Designing an antibody against FliE

The surface this antibody covered was mostly helical, with a glutamate-rich stretch, a hydrophobic patch and an adjoining loop. It belongs to the flagellar hook-basal body complex protein FliE from Nostocales, and the sequence used may be just one domain.

Target sequence: MEYRKLFQQQLKTLEELGEQIENDAGGQIEESPKNEHGMFINQELANDTFAAVLAAQEIKAIVQRFQAYLNNSQQA

Starting antibody variable domains: VH: EVKLEESGGGLVQAGGSMKLSCVASGFTLSKYWMNWVRQSPEKGLEWVAEIKRKAKNYATHYAESVKGRFSISRDDSRSTVYLQMNNLRAEDTGIYYCTRDLDGGVQFILYWGQGTSVTVSS VL: DIVLTQSPASLAVSPGQRATISCRPSESFSEDEQLFVNWFQQKPGQPPKLLIYANSNLHSGVPARFTGSGSGTDFSLNIHPMEEDDIAMYFCQQFTIRPTTFGGGTKLEIK

The two are predicted to dock like this:
Amino acid sequence: MEYRKLFQQQLKTLEELGEQIENDAGGQIEESPKNEHGMFINQELANDTFAAVLAAQEIKAIVQRFQAYLNNSQQA
Amino acid sequence: EVKLEESGGGLVQAGGSMKLSCVASGFTLSKYWMNWVRQSPEKGLEWVAEIKRKAKNYATHYAESVKGRFSISRDDSRSTVYLQMNNLRAEDTGIYYCTRDLDGGVQFILYWGQGTSVTVSS
Amino acid sequence: DIVLTQSPASLAVSPGQRATISCRPSESFSEDEQLFVNWFQQKPGQPPKLLIYANSNLHSGVPARFTGSGSGTDFSLNIHPMEEDDIAMYFCQQFTIRPTTFGGGTKLEIK
């Protein structure tokens, strides 16, 4: 197997994991109780949820960086 | 890369109808809730409508200002979201953006399309 | 609905100086209640661009001279040092209490 193809597939898998992480976080918010203002009652879960969103954003940034590398290498 | 591309805007007379489209790419549309947000000089940015995923029976919610007149829908197989606008009023004039939301409906809006312009003449 | 009042409506800042934009919700919240606010930049003819999400988190690719802070009753976006590329409209969004709502915007200019 050509290594460049393997790396491209690994980047795609990582991108899909990022989508899974942030959507699971959204599902936790939807299912959790809210107060009379509509605010998330479980503050620890809220904090963990936004940490998960942060993680997903970092994953996307990593994927985008190396996809750009691969695109530039093909042009050379 | 996440991309949202709106189309279908233009000039329409008050009382008329118009249907907007939003084509999504770079992500799995069926995993996300989707929204329309509009922008006008007079009212600024204003959330318009949301549509949930198939797992939530494509449930919809609307701003009070458009309830009963607008209808949001989606076709996941075509990666497209729609906004049917009926009985249009001058105050509906603005740029309409399609936006992606997290599953769970926090309205955590990270991604915006380029927008499509709607002008409602009186 | 939560009304977000941004101030000032217009701000002129010299390059290298500090720009501060305020976003105040129409309701106050207790210490146990956390309203989450995003900050967007919008240049003419473009869609909004996310700068800061969930009060203080810097979005990927946004320069560190942008900072967000605040809780409960007052939220702010700070730009230091101010650069010419920062000329734009800025607005806040709360996305905790449905429906999501946006501030009226702040026009930032070079002094």

H: and L: mark the antibody's heavy and light chains, each numbered sequentially, and unprefixed residues belong to the target. Every structure and outcome here was computed, with no affinity measurement behind it. Each trial was built on the running best and compared with it.

Trial 1. The swaps L:L35G, L:F36W and L:I97Q ranked worse than the start. L:L35 had rested on M39, L:I97 on H37 and M39, and L:F36 on F50. Glycine and glutamine offer less nonpolar surface, while tryptophan needs more room. The variant could not be placed reliably, so these are only possible causes.

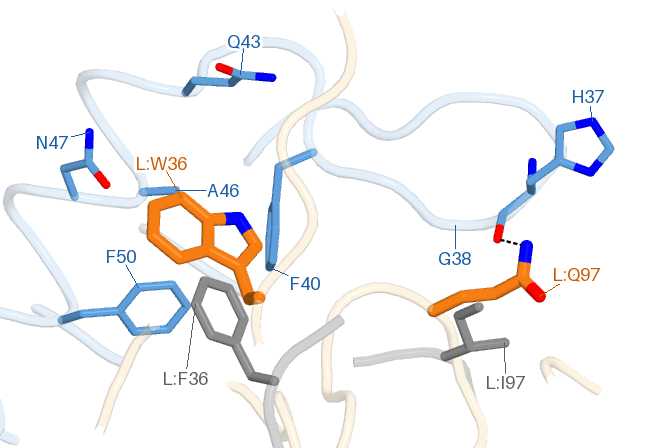
L:F36W and L:I97Q near H37, F40 and F50, with old side chains gray, new ones orange and target residues blue. Each close-up shows one of several predicted models, with close polar atoms joined by dashes; a bond that most other predictions lack is treated as absent in the text.

Trial 2. Together, H:Y32E, H:L102D and L:F36L were predicted to weaken binding greatly. H:Y32 had hydrogen-bonded to E22, and H:L102 had leaned against it. No dependable pose emerged, but acids beside that glutamate would plausibly be repelled. The light chain also gave up an aromatic partner for F50.

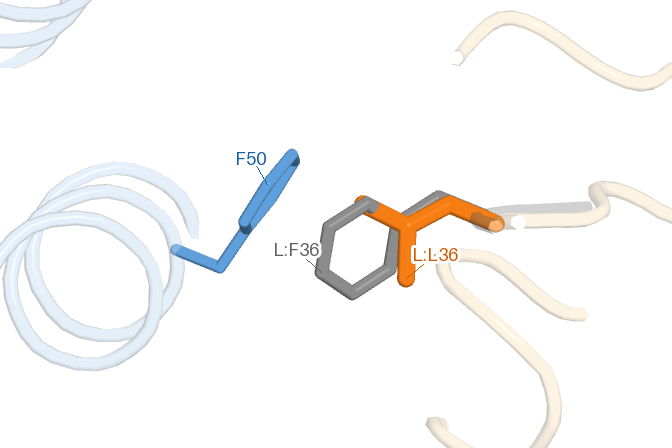
L:F36L beside F50, with the variant overlaid on the earlier pose.

Trial 3. H:Y32R, H:D103S and H:G104H left the ranking about the same. The arginine formed a salt bridge with E22 but sat near the like-charged K60. Serine lost the aspartate's backbone hydrogen bonds at N23 and G27, and histidine settled against E30. As the pose shifted, gains and losses may have cancelled. The start remained the running best.

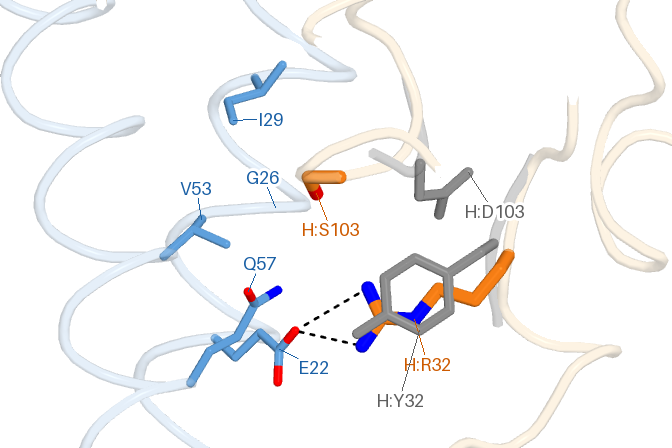
H:D103S and H:Y32R near E22, G26 and I29, with the old binder overlaid on the new pose.

Trial 4. A lone swap in CDR-H3, H:G105D, was expected to enhance affinity and became the running best. The glycine had made no lasting contact, whereas aspartate lay against E30, an awkward pairing of like charges. The benefit probably came from the accompanying shift in pose: H:L102 reached the hydrophobic F50 and V53, and H:R100 hydrogen-bonded to Q57, although CDR-H1 lost some contact with E19 and N23.

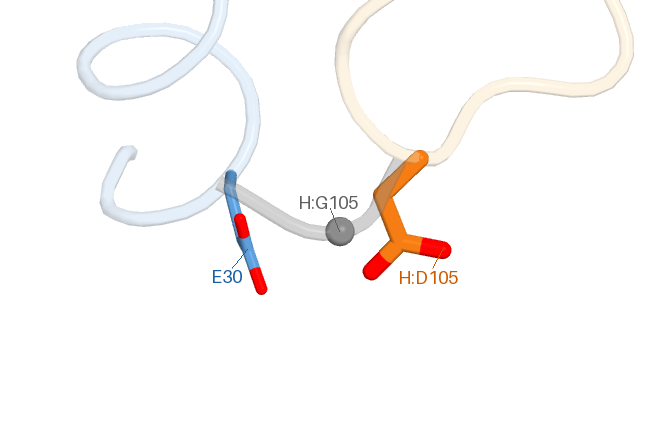
H:G105D next to E30.

Trial 5. With H:L110A, L:N57P and L:I97F, the modelled interface deteriorated sharply. The old residues had covered L54, hydrogen-bonded to N47 and contacted M39, respectively. Alanine has less reach and proline cannot donate a hydrogen bond, but the pose was too uncertain to single out a cause.

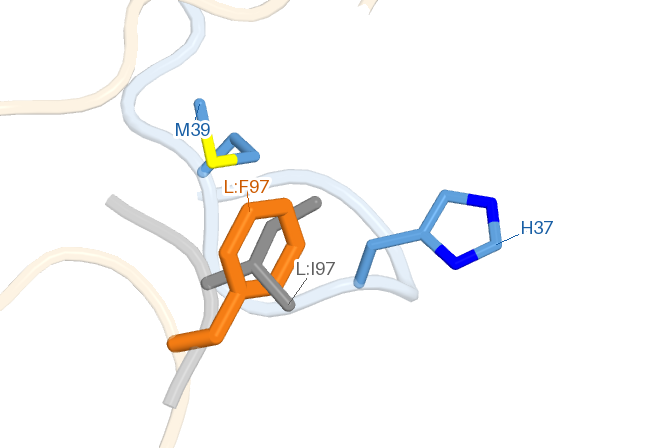
L:I97F near H37 and M39.

Trial 6. The combination H:L102N, L:N57L and L:F95L ranked far worse and could not be positioned with confidence. H:L102 had been lying across F50, V53 and L54, a nonpolar surface that probably suits asparagine poorly. The other swaps removed the amide that bonded to N47 and a ring that met F50.

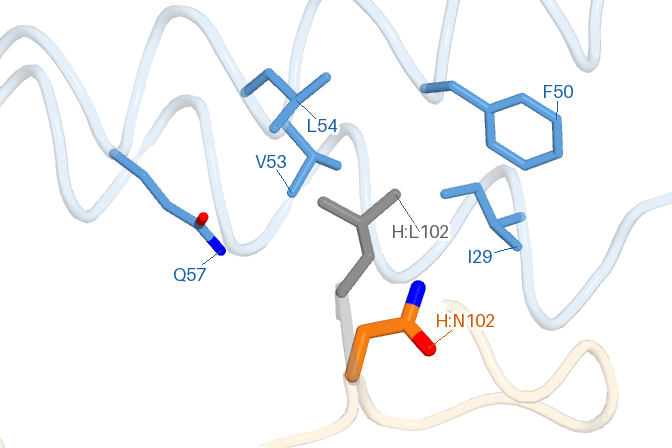
H:L102N near F50, V53 and L54, with the variant superimposed on the earlier pose.

Trial 7. H:K31L, H:G104S and L:A54V were computed to be strongly unfavorable. H:K31 had formed salt bridges with E19 and E22, which leucine cannot do. The small H:G104 and L:A54 had sat by G26 and F50, where additions might be hard to fit. Without a trustworthy pose, these readings remained tentative.

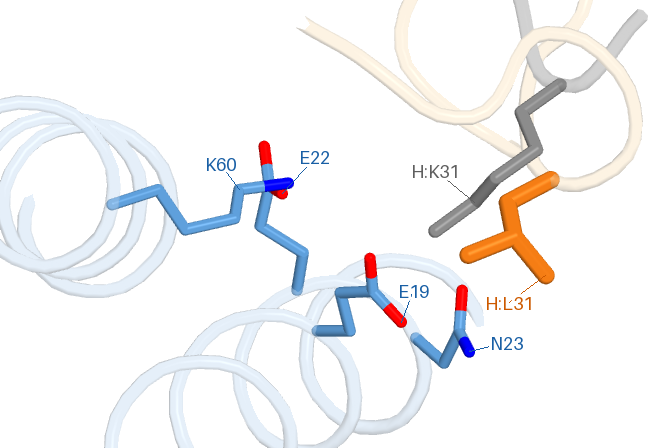
H:K31L among E19, E22, N23 and K60.

Trial 8. Predicted binding hardly changed with H:V106I, L:H59Y and L:R98P. Isoleucine extended the valine's contact with F40 to I29 and F50, and tyrosine sat more fully on L54 than histidine had. Neither residue at L:98 engaged the target. The extra packing brought no net gain, and the swaps were dropped.

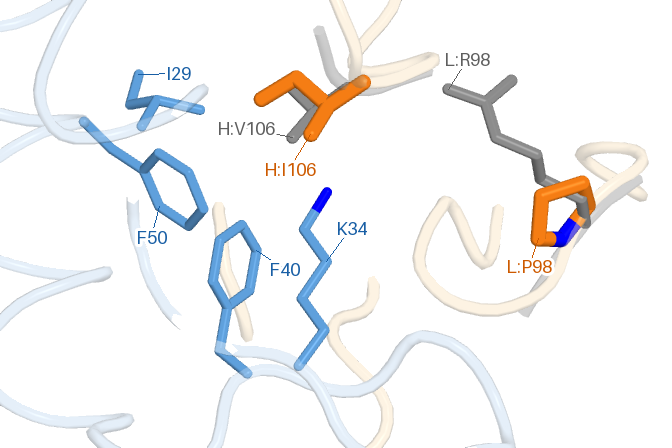
H:V106I and L:R98P, with I29, K34, F40 and F50.

Trial 9. Introducing H:D103T, H:D105S and L:Y53T was expected to reduce affinity substantially. Acids near E22 and E30 disappeared, and H:T103 found I29. However, L:T53 only grazed L54, where the framework tyrosine had covered both A51 and L54. H:L102 also left F50 and L54, so lost hydrophobic contact may have outweighed any relief of repulsion.

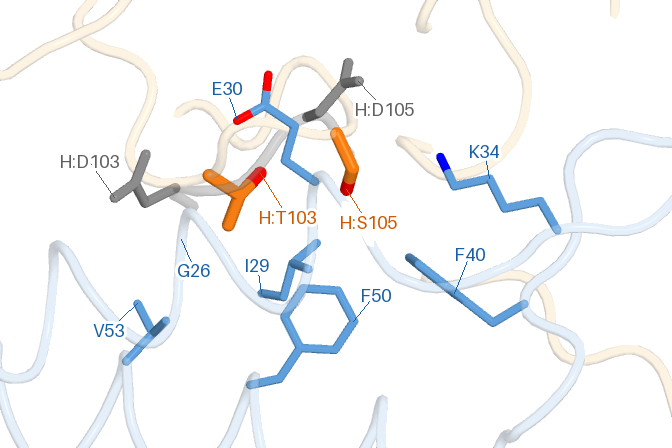
H:D103T and H:D105S near I29, E30, K34 and F40.

Trial 10. A variant carrying L:Y53Q, L:A54G and L:S60F ranked much worse. It gave up the ring over A51 and L54, the methyl against F50 and the hydroxyl that could bond to E58. Any of these losses might have mattered, and no convincing pose was available to separate them.

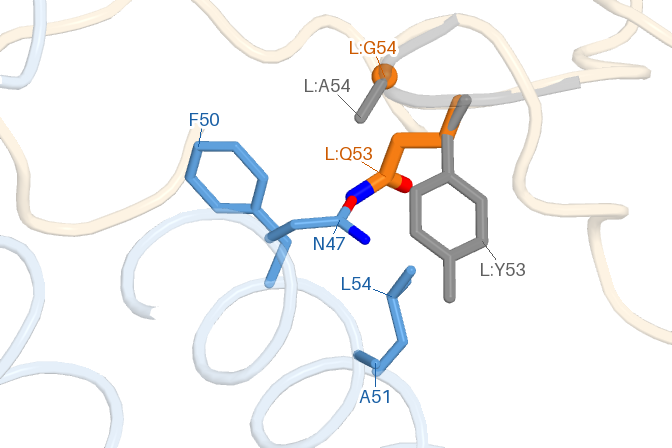
L:Y53Q and L:A54G near F50, A51 and L54, with the variant placed on the earlier pose.

Trial 11. The modelled interface improved with H:K52R, L:Q34N and L:L35M, and all were carried forward. Neither residue at H:52 held a steady contact, asparagine touched Q43 more lightly than glutamine had, and methionine only brushed M39, as leucine had. L:F29 gained H37 while L:I97 lost M39. These contacts did not explain the improvement.

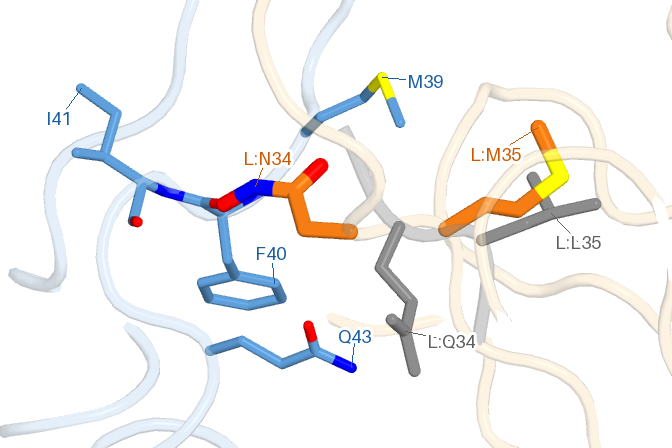
L:Q34N and L:L35M beside M39 and Q43.

Trial 12. The reversions H:D105G, L:N34Q and L:M35L were predicted to weaken binding markedly. The light chain regained packing on Q43 and M39, but H:105 lost E30, and the pose moved, taking H:L102 away from L54 and Q57. This fitted the idea that H:D105 supported the loop's placement, though the swaps were not separated.

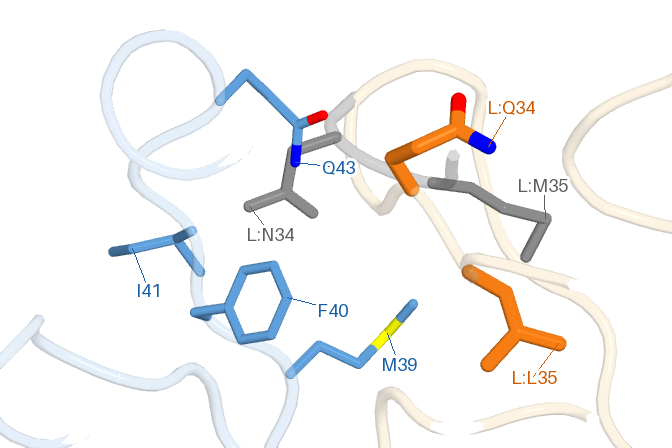
L:N34Q and L:M35L beside M39 and Q43.

Trial 13. L:F29K, L:F36G and L:Y53F together proved highly unfavorable in the calculation, and the pose was unresolved. L:F29 had contacted H37 and M39, while L:F36 had spanned F40, Q43, A46 and F50. Losing those rings seemed a likelier cause than trimming the hydroxyl from L:Y53, which had lain on F50 and L54.

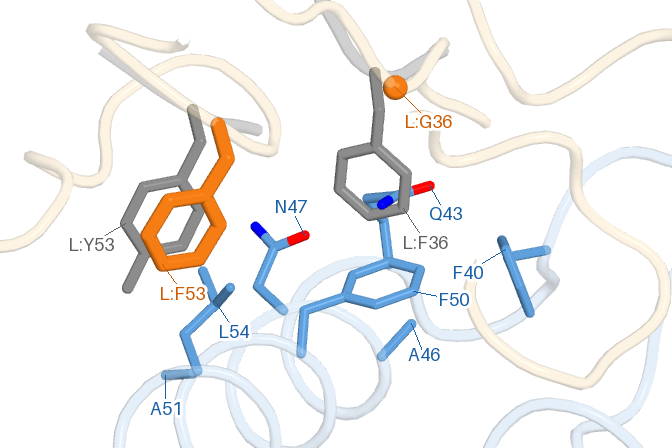
L:F36G and L:Y53F near F40, Q43, F50 and L54.

Trial 14. H:D103Y, L:E33G and L:Y53F were predicted to strengthen binding, giving a new running best. Tyrosine replaced an acid close to E22 and spread over E22, G26 and E30, plausibly trading repulsion for packing. L:F53 covered F50, A51 and L54, while L:33 stayed peripheral. H:K31 gained a salt bridge to E22 and a hydrogen bond to N23, though H:K56 lost its bridge to E30. No swap could take sole credit.

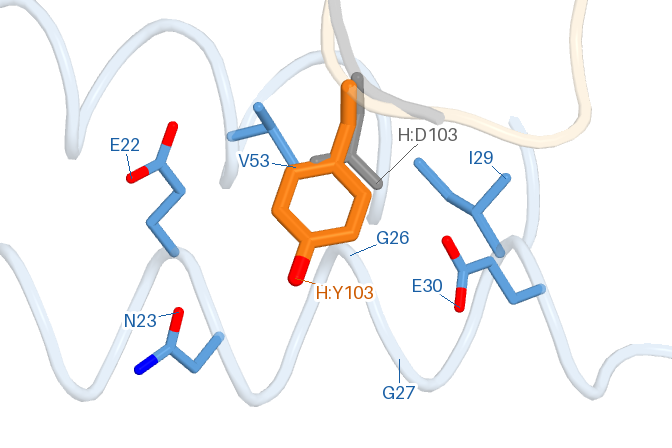
H:D103Y near E22, G26 and E30.

Trial 15. On its own, H:G104F ranked far worse. Glycine had skimmed I29 and E30, whereas phenylalanine pressed on E30. H:K31 lost packing on E22, but H:K56 and H:Y103 gained contacts, leaving the drop largely unexplained. The loop may have benefited from glycine's flexibility, although histidine had been tolerated here amid other swaps in trial 3.

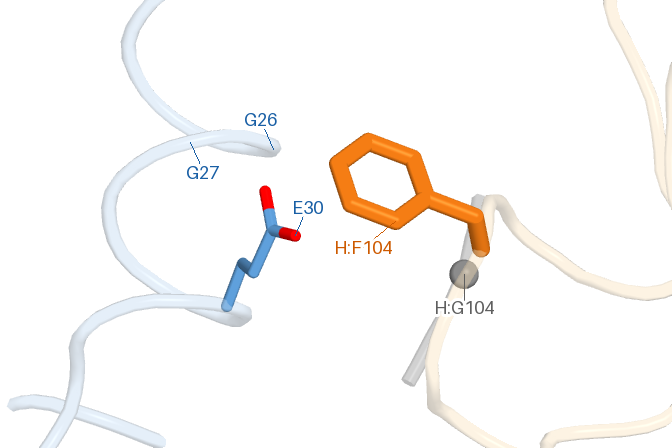
H:G104F beside G26, G27 and E30.

Trial 16. Affinity was expected to fall with H:L110P, H:Y111G and L:F36L. Proline scarcely reached L54, which H:L110 had covered, and glycine lost the tyrosine's faint contact with Q57. L:L36 kept F50 but surrendered F40, Q43 and A46. Thinner packing was a reasonable explanation, and the swaps were not kept.

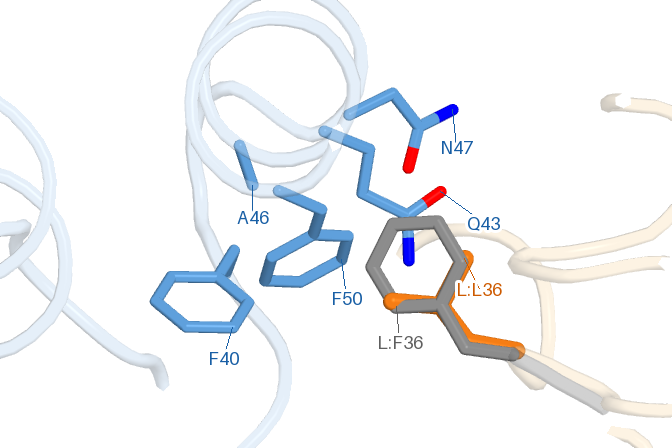
L:F36L near F40, Q43, A46 and F50.

The best design overall came from trial 14 and carried H:K52R, H:D103Y, H:G105D, L:E33G, L:Q34N, L:L35M and L:Y53F. It ranked far better than the start, and its interface was predicted with moderate confidence.

Final sequences: VH: EVKLEESGGGLVQAGGSMKLSCVASGFTLSKYWMNWVRQSPEKGLEWVAEIRRKAKNYATHYAESVKGRFSISRDDSRSTVYLQMNNLRAEDTGIYYCTRDLYGDVQFILYWGQGTSVTVSS VL: DIVLTQSPASLAVSPGQRATISCRPSESFSEDGNMFVNWFQQKPGQPPKLLIFANSNLHSGVPARFTGSGSGTDFSLNIHPMEEDDIAMYFCQQFTIRPTTFGGGTKLEIK

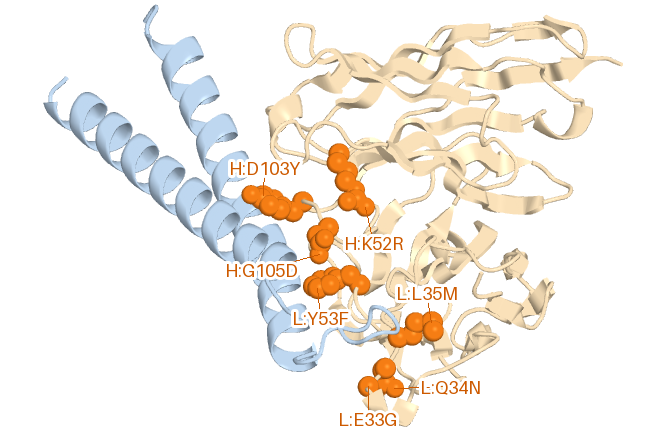
The final complex, with the target pale blue, the binder pale orange and side chains that differ from the start as orange spheres.

For this target, the predictions favor broad hydrophobic cover of F50, V53 and L54, supplied by aromatic rings at L:36, L:53, L:95 and H:108, leucines at H:102 and H:110, and alanine at L:54. L:F29, L:T96 and L:I97 covered the H37 and M39 loop, while L:N57, L:S60 and H:R100 offered hydrogen bonds to N47, E58 and Q57.

Along E19, E22 and E30, they favor the basic H:K31 and H:R53, with tyrosines at H:32 and H:103. The exception was aspartate at H:105, which sat near E30 but also formed a salt bridge with K34 in the final model.

They argue against phenylalanine at H:104, polar replacements for H:L102, added acids beside E22, and shrinking L:F36 or the ring at L:53. Only the first of these was tested alone, so the others are cautions inferred from combined swaps.